Mutating a nanobody against a stress-response A/B barrel protein

The target is a stress-response A/B barrel domain-containing protein from the leotiomyceta fungi, possibly a single domain of it. The binder is a 121-residue nanobody, numbered sequentially along its chain.

Target sequence: MPVYHVVLFKLKPDVTAQQVDNWREMVLAMHGQVPGLLKISFGEPLPITASRAQGFNIGIVAILDKADTIPIYATHSAHQPVMKMRQELCTDSLAYDMEFES

Starting nanobody: QVQLQESGGGLVQAGGSLRLSCAASRSLEGGYVMNWYRQPPGMQRELVATITEGGSTYYADSVKGRFTISRDRARNTVYLQMNSLKPEDTGVYYCNANSYNFITDEPAFYWGQGTQVTVSS

Here is the predicted structure of the unmutated complex.
């Protein structure tokens, strides 16, 4: 059963657009390297609903082929620099993983 | 801490088989991802096979259909059955156990010291 791996982030106040772009490219580059990572997206809240985002201003949505891929994804060598960049740029995160029928 | 010890390496002719073992110093039932890596002579370490606690397996394309990763939960041991060996499979084979603490967002990585596999033509 495939999984939506959803993580929302709050950026630190002094983070530049270039830092976000570098992080985005690093996140997207994981596709094709992590076994079982089917799709990954990086984005910001749409303006129409941004007031309901509770201060989260970056989102990552990954599609994994199954729940067992979560620990593979989390410990993969391609993920480690992504996680370090997240820690440098963000004050908070919220993770929500859910199975879905495809 | 988890300590890992590989065994079962050696010299084998092309077309032959070996079974590598990786014994862990404690139970691996706590959500560990178990991997076999290899380092060919003069090259970087590369991922060969993965097994999760849930039993899912993944293989490098170069070994699919020839290598099988498995585990014995009672013995805290992970195996790599290597069949139809080729000279390009020569290298040091490392066992690796990874975990991730989803509460603290901290990974942990444990490595064995490696076992030599040499495949002669």
């Amino acid at each position: 059963m495939p999984v939506y791996h959803v993580v929302l982030f709050k950026l630190k106040p002094d983070v530049t657009a270039q830092q976000v772009d570098n992080w985005r490219e690093m996140v997207l580059a994981m596709h094709g390297q992590v076994p079982g990572l089917l799709k990954i997206s990086f984005g910001e809240p749409l303006p129409i609903t941004a007031s309901r985002a509770q201060g989260f201003n970056i989102g990552i949505v990954a599609i994994l082929d199954k729940a067992d891929t979560i620990p593979i994804y989390a410990t993969h060598s391609a993920h480690q620099p992504v996680m370090k960049m997240r820690q440098e740029l963000c004050t908070d995160s919220l993770a929500y993983d859910m199975e879905f029928e495809s | 801490q988890v300590q890992l010890q590989e065994s079962g390496g050696g010299l084998v002719q092309a077309g032959g088989s070996l079974r590598l073992s990786c014994a862990a110093s404690r139970s691996l039932e706590g959500g560990y991802v178990m991997n076999w890596y290899r380092q060919p002579p003069g090259m970087q370490r590369e991922l060969v096979a993965t097994i999760t606690e849930g039993g899912s397996t993944y293989y490098a394309d170069s070994v699919k259909g020839r290598f099988t990763i498995s585990r014995d939960r009672a013995r805290n041991t992970v195996y790599l059955q290597m069949n139809s060996l080729k000279p390009e499979d020569t290298g040091v084979y490392y066992c690796n156990a990874n975990s991730y603490n989803f509460i603290t967002d901290e990974p942990a990585f444990y490595w064995g010291q490696g076992t030599q596999v040499t495949v002669s033509s």

The site is a mostly helical surface running from target D68 to Q87, bordered by loop residues P35, G36, D65 and K66. The nanobody's CDR2 faces the D68 end, CDR1 lies by P71, and CDR3 reaches along A74, T75, Q80 and M83. All structures and binding effects here come from prediction, not laboratory measurement.

Each step mutates the baseline, the best design so far. Mutated residues always belong to the binder.

Step 1. Y58E replaces a CDR2 tyrosine that rests against target P35 and I72 and hydrogen-bonds to D65 and T69. D105P removes a CDR3 salt bridge to target R86. Grafting the pair onto the baseline greatly loosens its predicted grip, and no reliable complex emerges. Glutamate may be repelled by D65, while proline cannot pair with arginine. Both mutations are dropped.

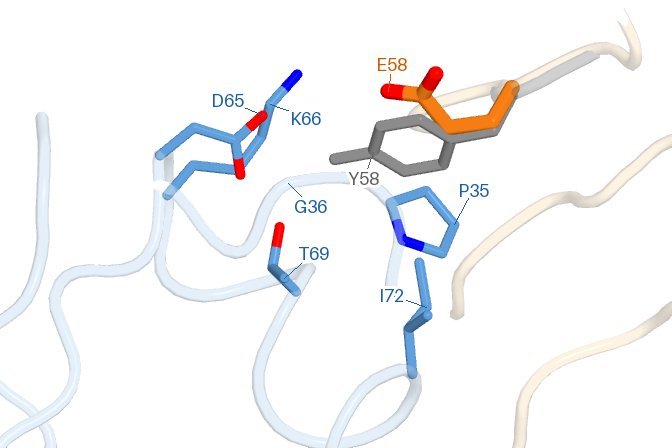
Y58E, overlaid on the baseline pose near P35, D65, T69 and I72, with the old side chain gray, the new one orange and target residues blue. Each close-up shows one of several predicted models, with close polar atoms joined by dashes; the text counts only contacts that most of the models share.

Step 2. G31P alters a CDR1 glycine that grazes target P71, and S56A alters a CDR2 serine hydrogen-bonded to target D68. The computed outcome is a large loss, with the binder's placement uncertain. Alanine has no hydroxyl to offer D68, and proline may distort CDR1. The baseline stands.

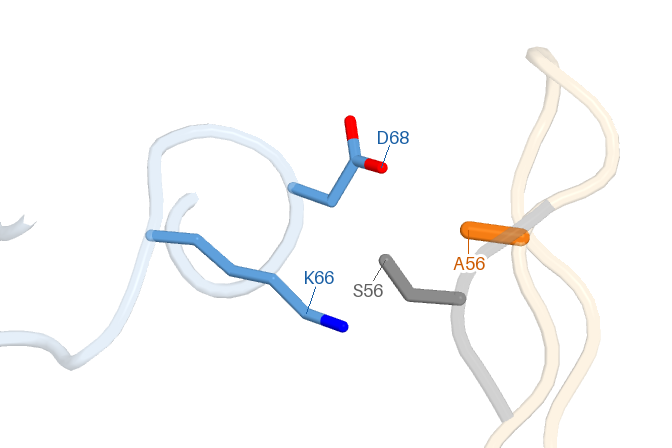
S56A beside target K66 and D68.

Step 3. In CDR3, I103V shortens a residue with no lasting target contact, and F109Y adds a hydroxyl to a ring lying against target T75 and Q80. In this binder, the mutations leave predicted binding about the same. V103 stays clear of the target, while Y109 keeps the packing and hydrogen-bonds to Q80. The added bond brings no evident net benefit here, and neither mutation is kept.

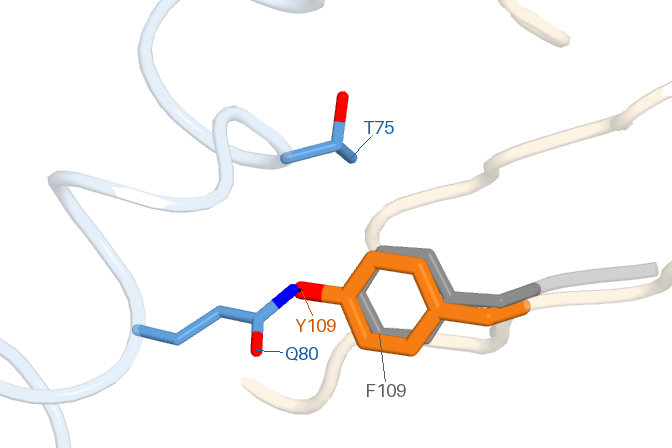
F109Y with target T75 and Q80.

Step 4. S99Y enlarges a CDR3 serine that brushes target T75, and Y100V removes the ring covering target A74, T75 and M83. With both in place, predicted binding falls sharply, and the complex cannot be modelled with confidence. Valine is probably too short to cover this largely nonpolar patch, although Y99 could also crowd the loop. Both are discarded.

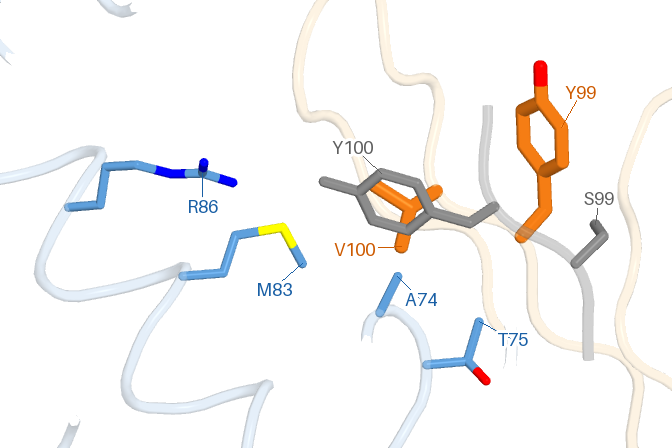
Y100V and S99Y near target A74, T75, M83 and R86.

Step 5. G31Y puts a large ring at the glycine beside target P71, and F109L replaces the ring against target T75 and Q80. Grafting these onto the baseline loosens its modelled grip and leaves no dependable pose. Leucine may fit less well than a flat ring, or CDR1 may need its flexible glycine. The baseline is unchanged.

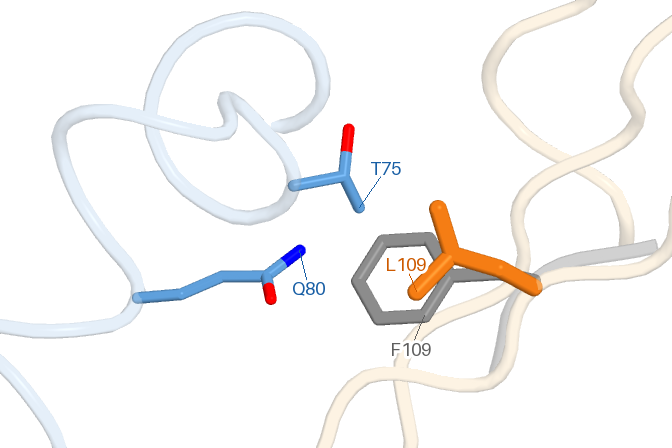
F109L with target T75 and Q80.

Step 6. G55T changes a CDR2 glycine at the edge of target D68, and Y100N replaces the tyrosine over target A74, T75 and M83. The predicted outcome for target engagement is a large loss, with no convincing docked position. A small polar amide is a poor match for alanine and methionine, and threonine may strain the CDR2 turn. Neither is retained.

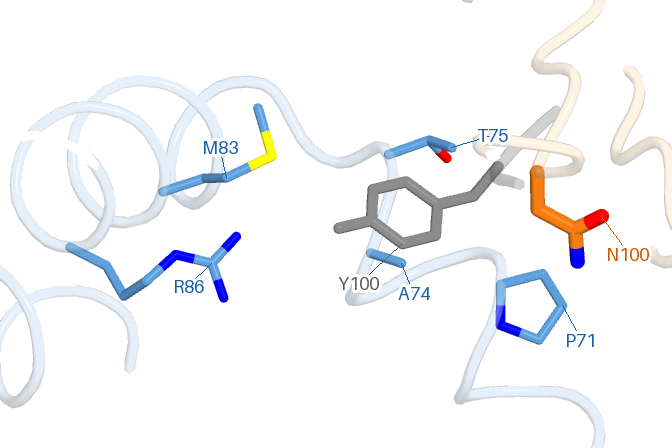
Y100N, overlaid on the baseline pose, near target A74, T75 and M83.

Step 7. Y100F takes the hydroxyl off the ring at target A74, T75 and M83, while F102Y adds one to the CDR3 ring touching target I70 and A74. In this binder, the exchange boosts predicted binding. F100 covers the same residues, Y102 keeps I70 but not A74, and binder P107 gains contact with Q80. The patch under position 100 appears to need no hydroxyl, though either mutation could supply the gain. Both enter the baseline.

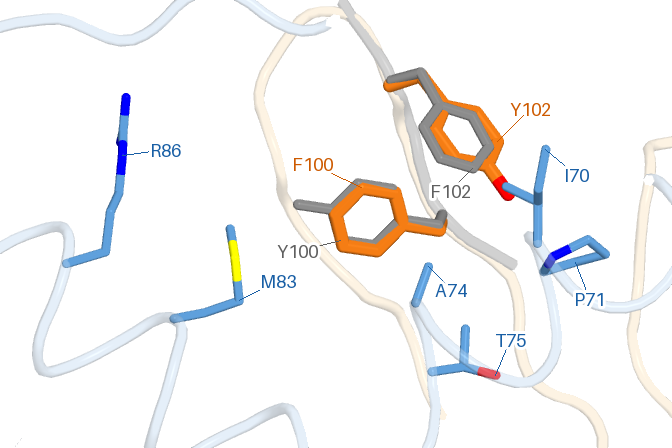
Y100F and F102Y among target I70, A74, T75 and M83.

Step 8. G31R replaces the glycine near target P71, and F109L the ring against target T75 and Q80. D105L replaces an aspartate that now only skims target M83, R86, Q87 and S93. With these in place, predicted binding falls steeply, and no trustworthy pose remains. Lost ring packing, lost charge near R86 and bulk in CDR1 are all plausible causes. All are dropped.

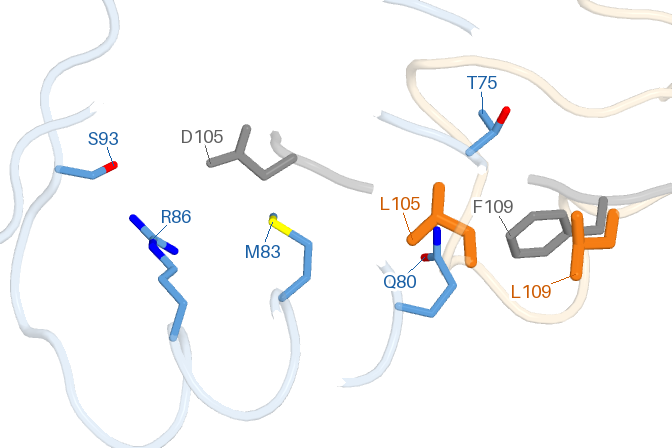
D105L and F109L, overlaid on the baseline pose, near target T75, Q80, M83 and R86.

Step 9. S56T adds a methyl to the serine now hydrogen-bonded to target K66 and D68, and N98A trims a CDR3 asparagine touching target T75. Grafting them onto the baseline improves its predicted grip. T56 keeps side-chain and backbone hydrogen bonds to D68 and trades the K66 bond for packing. A98 still meets T75, although binder F100 no longer does. Threonine may add surface without sacrificing the hydroxyl, and alanine may spare the burial of an amide. Both are carried forward.

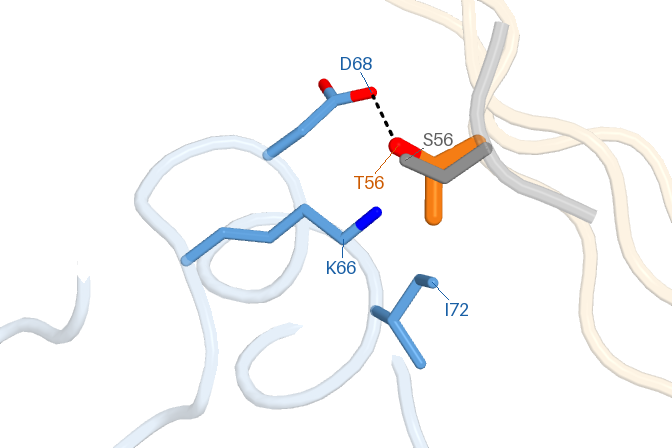
S56T with target K66, D68 and I72.

Step 10. V33Y enlarges a CDR1 valine nestled against target P71 and I72, and Y102V removes the ring on target I70. The computed outcome is a large loss, and the binder has no well-defined placement. Tyrosine may be too bulky for the valine's niche, and valine too short to reach I70. The baseline stays.

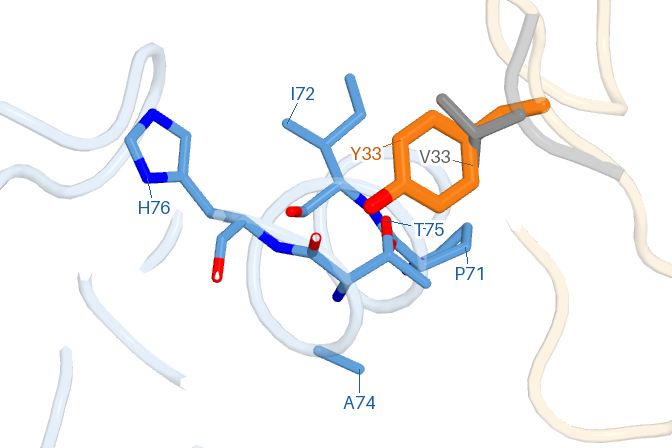
V33Y, overlaid on the baseline pose, near target P71, I72 and T75.

Step 11. T52S trims a CDR2 threonine that hydrogen-bonds to target D68 and touches D68 and I72. P107V replaces the proline against target Q80, and F109Y again modifies the ring on T75 and Q80. In this binder, the combination boosts predicted binding. S52 keeps the D68 bond and I72 contact, V107 reaches both T75 and Q80, and Y109 hydrogen-bonds to Q80 and the T75 backbone. That backbone bond is absent in step 3, so the altered surroundings may seat the tyrosine better. All three join the baseline.

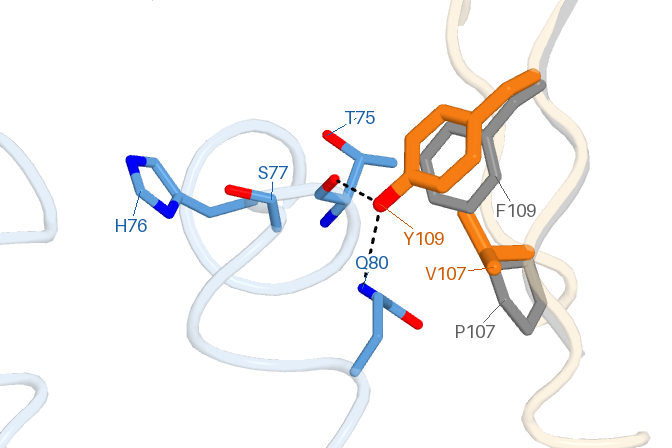
F109Y and P107V with target T75, H76, S77 and Q80.

Step 12. T50S shortens a CDR2 threonine touching target I72, and T56L replaces the threonine hydrogen-bonded to target D68. With both in place, predicted binding falls. S50 loses hold of I72, while L56 lies against K66, D68 and T69 without hydrogen bonds. Added nonpolar surface apparently fails to repay these losses, and both are set aside.

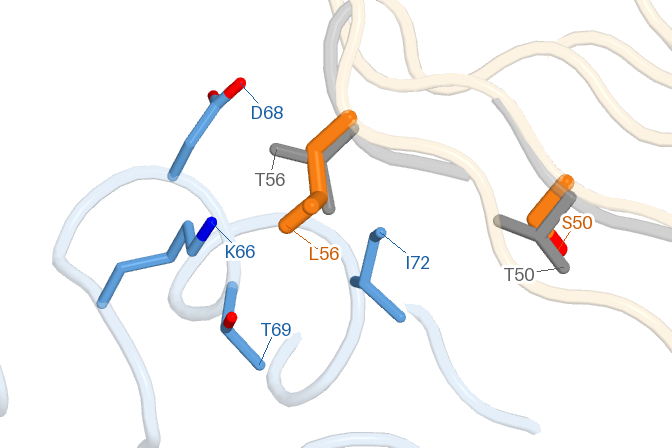
T56L and T50S near target K66, D68, T69 and I72.

Step 13. Y58N replaces the tyrosine that spans target P35, G36 and I72 and bonds to D65 and T69. V107L lengthens the valine on target T75 and Q80. Grafting these onto the baseline loosens its predicted grip. N58 retains only P35, while L107 keeps the valine's partners. New contacts elsewhere (binder T56 to K66, F100 to M83, Y102 to A74) do not compensate, suggesting that the tyrosine's reach matters. The baseline holds.

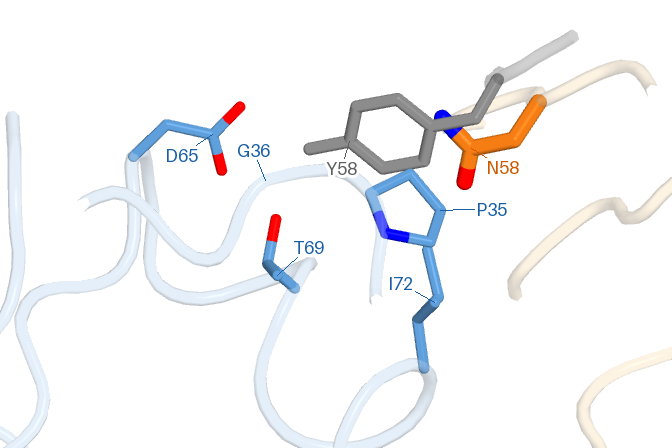
Y58N near target P35, G36, D65, T69 and I72.

Step 14. V107I enlarges the valine on target T75 and Q80, and Y109F removes the hydroxyl bonded to Q80 and the T75 backbone. The predicted outcome for engagement is a large loss. I107 keeps both partners, but F109 loses its hydrogen bonds and its contact with T75. The hydroxyl seems valuable in this setting, though isoleucine might also displace the ring. Neither is kept.

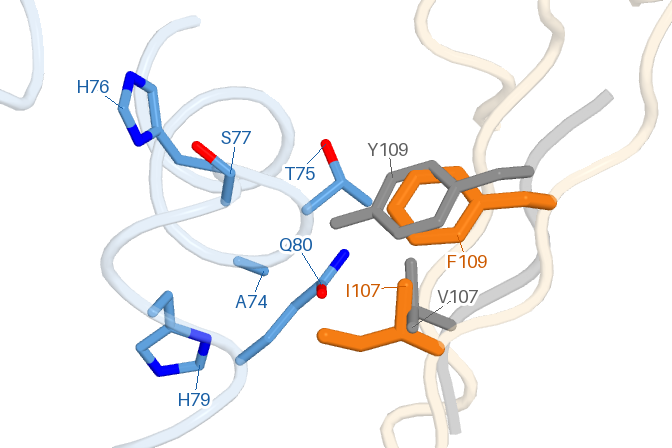
Y109F and V107I near target T75, H76, S77 and Q80.

Step 15. E29S in CDR1 and T57A in CDR2 shrink residues that make no persistent target contact. In this binder, they boost predicted binding. Neither new side chain engages the target, so contacts do not explain the gain. Both become part of the baseline.

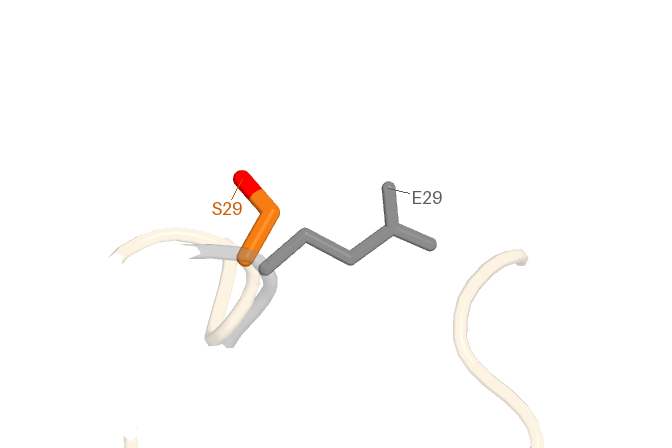
E29S, with no target residue close enough to be drawn.

Step 16. A98T enlarges the alanine against target T75, and Y102V again removes the ring on target I70. With these in place, predicted binding falls sharply. T98 still touches T75, but V102 loses I70, and binder V107 and Y109 both come away from T75, breaking the backbone hydrogen bond. A branched residue at 98, or the missing ring, may shift CDR3. Both are dropped.

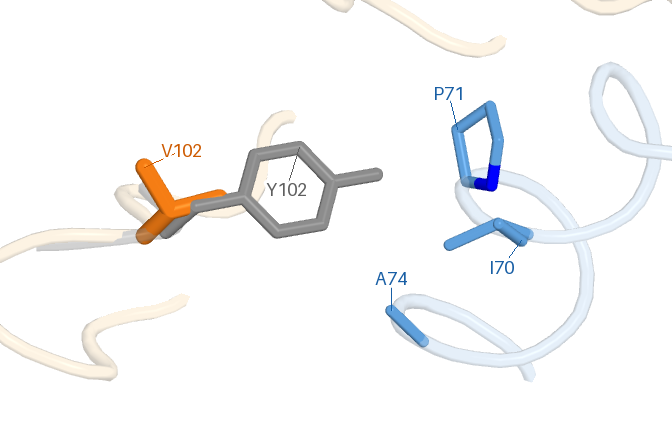
Y102V near target I70, P71 and A74.

Step 17. In CDR3, S99D charges the serine that brushes target T75, T104V changes a residue with no regular contact, and Y109V removes the tyrosine bonded to target T75 and Q80. Grafting them onto the baseline greatly loosens its predicted grip. D99, V104 and V109 merely graze T75, Q87 and Q80, respectively. Losing the tyrosine's packing and hydrogen bonds is the likeliest cause. None is retained.

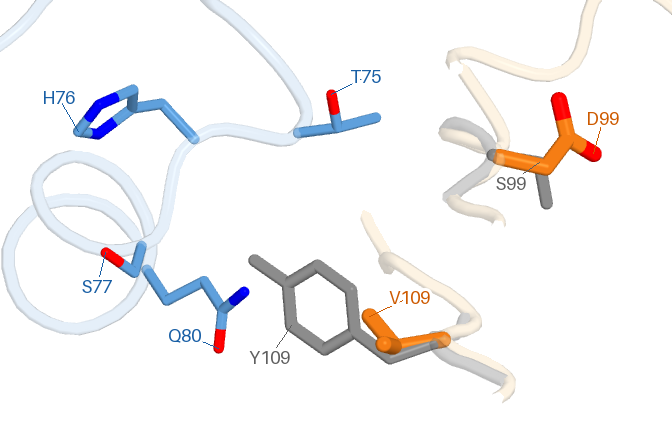
Y109V and S99D near target T75, H76, S77 and Q80.

Step 18. S52T restores threonine at the serine contacting target D68 and I72, F100M replaces the ring on target A74 and M83, and Y102F removes the hydroxyl from the ring on target I70. The computed outcome is a large loss. Yet each keeps its partners, T52 adds packing with D68, and F102 regains A74, while binder Y58 loses packing with T69. Contacts explain little here, though flexible methionine may fit less snugly than a ring. The baseline remains.

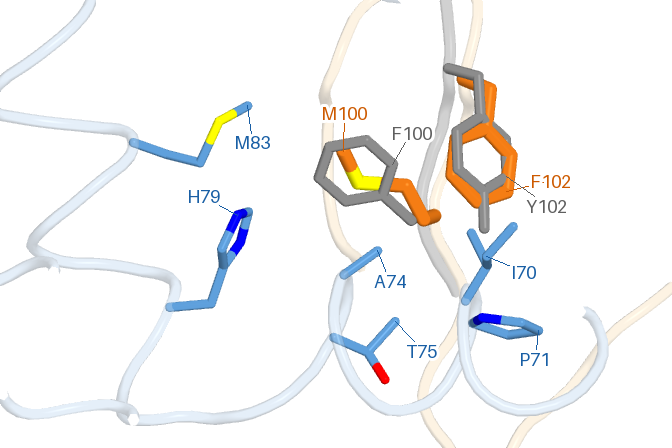
F100M and Y102F among target I70, A74, T75 and M83.

Step 19. G54F adds a ring to a CDR2 glycine just reaching target D68. Y58A strips the tyrosine that contacts target P35, G36, D65, T69 and I72. In this binder, the pair greatly reduces predicted binding. F54 lies against D68, A58 keeps only P35, and binder Y37 and L47 newly touch S77 and P35, respectively. These contacts probably cannot replace the tyrosine's network. Both mutations are discarded.

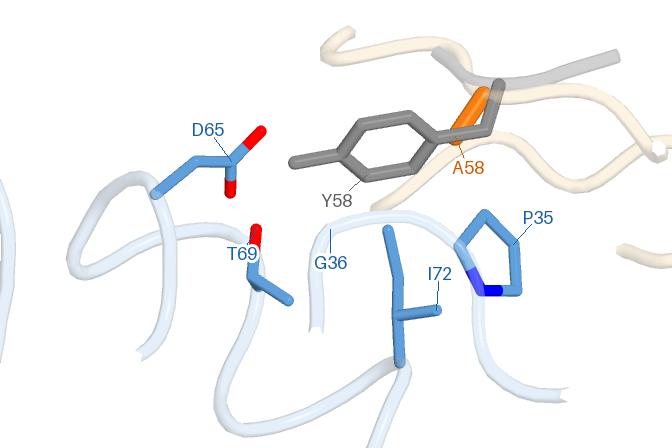
Y58A near target P35, G36, D65, T69 and I72.

The best design is the baseline from step 15, carrying E29S, T52S, S56T, T57A, N98A, Y100F, F102Y, P107V and F109Y. It is predicted to bind far better than the starting nanobody, with a confidently modelled interface.

Final nanobody: QVQLQESGGGLVQAGGSLRLSCAASRSLSGGYVMNWYRQPPGMQRELVATISEGGTAYYADSVKGRFTISRDRARNTVYLQMNSLKPEDTGVYYCNAASFNYITDEVAYYWGQGTQVTVSS

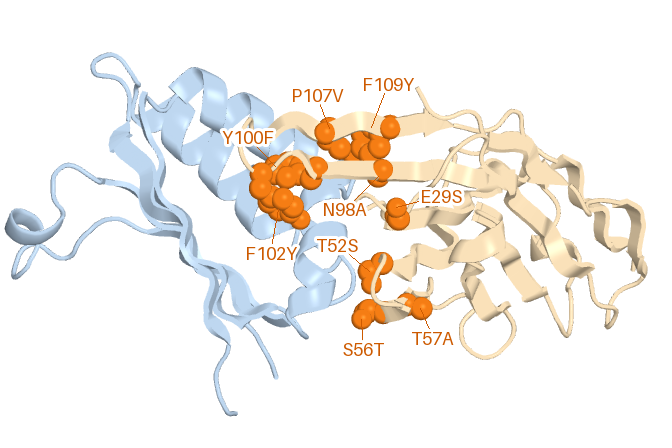
The final complex, with the target pale blue, the binder pale orange and side chains that differ from the start as orange spheres.

Because the mutations come in groups, the preferences at single positions are inferences. At the CDR2 end, the predictions favor small hydroxyl-bearing side chains, binder S52 and T56, bonded to target D68. They favor tyrosine at 58, which covers target P35, G36, T69 and I72 while bonding to D65 and T69. Compact binder V33 and T50 complete the packing around target I72.

Along CDR3, the predictions favor phenylalanine at 100 over target A74 and M83, and tyrosine at 102 against target I70. Around target T75 and Q80, they favor alanine at 98, valine at 107 and tyrosine at 109, whose hydroxyl appears to pay off only with suitable neighbors. Binder D105 supplies a salt bridge to target R86. The predictions argue against replacing the rings at 58, 100, 102 or 109 with nonaromatic side chains, removing the hydroxyl at 56 or the charge at 105, and adding bulk at 33 or at glycines 31, 54 and 55.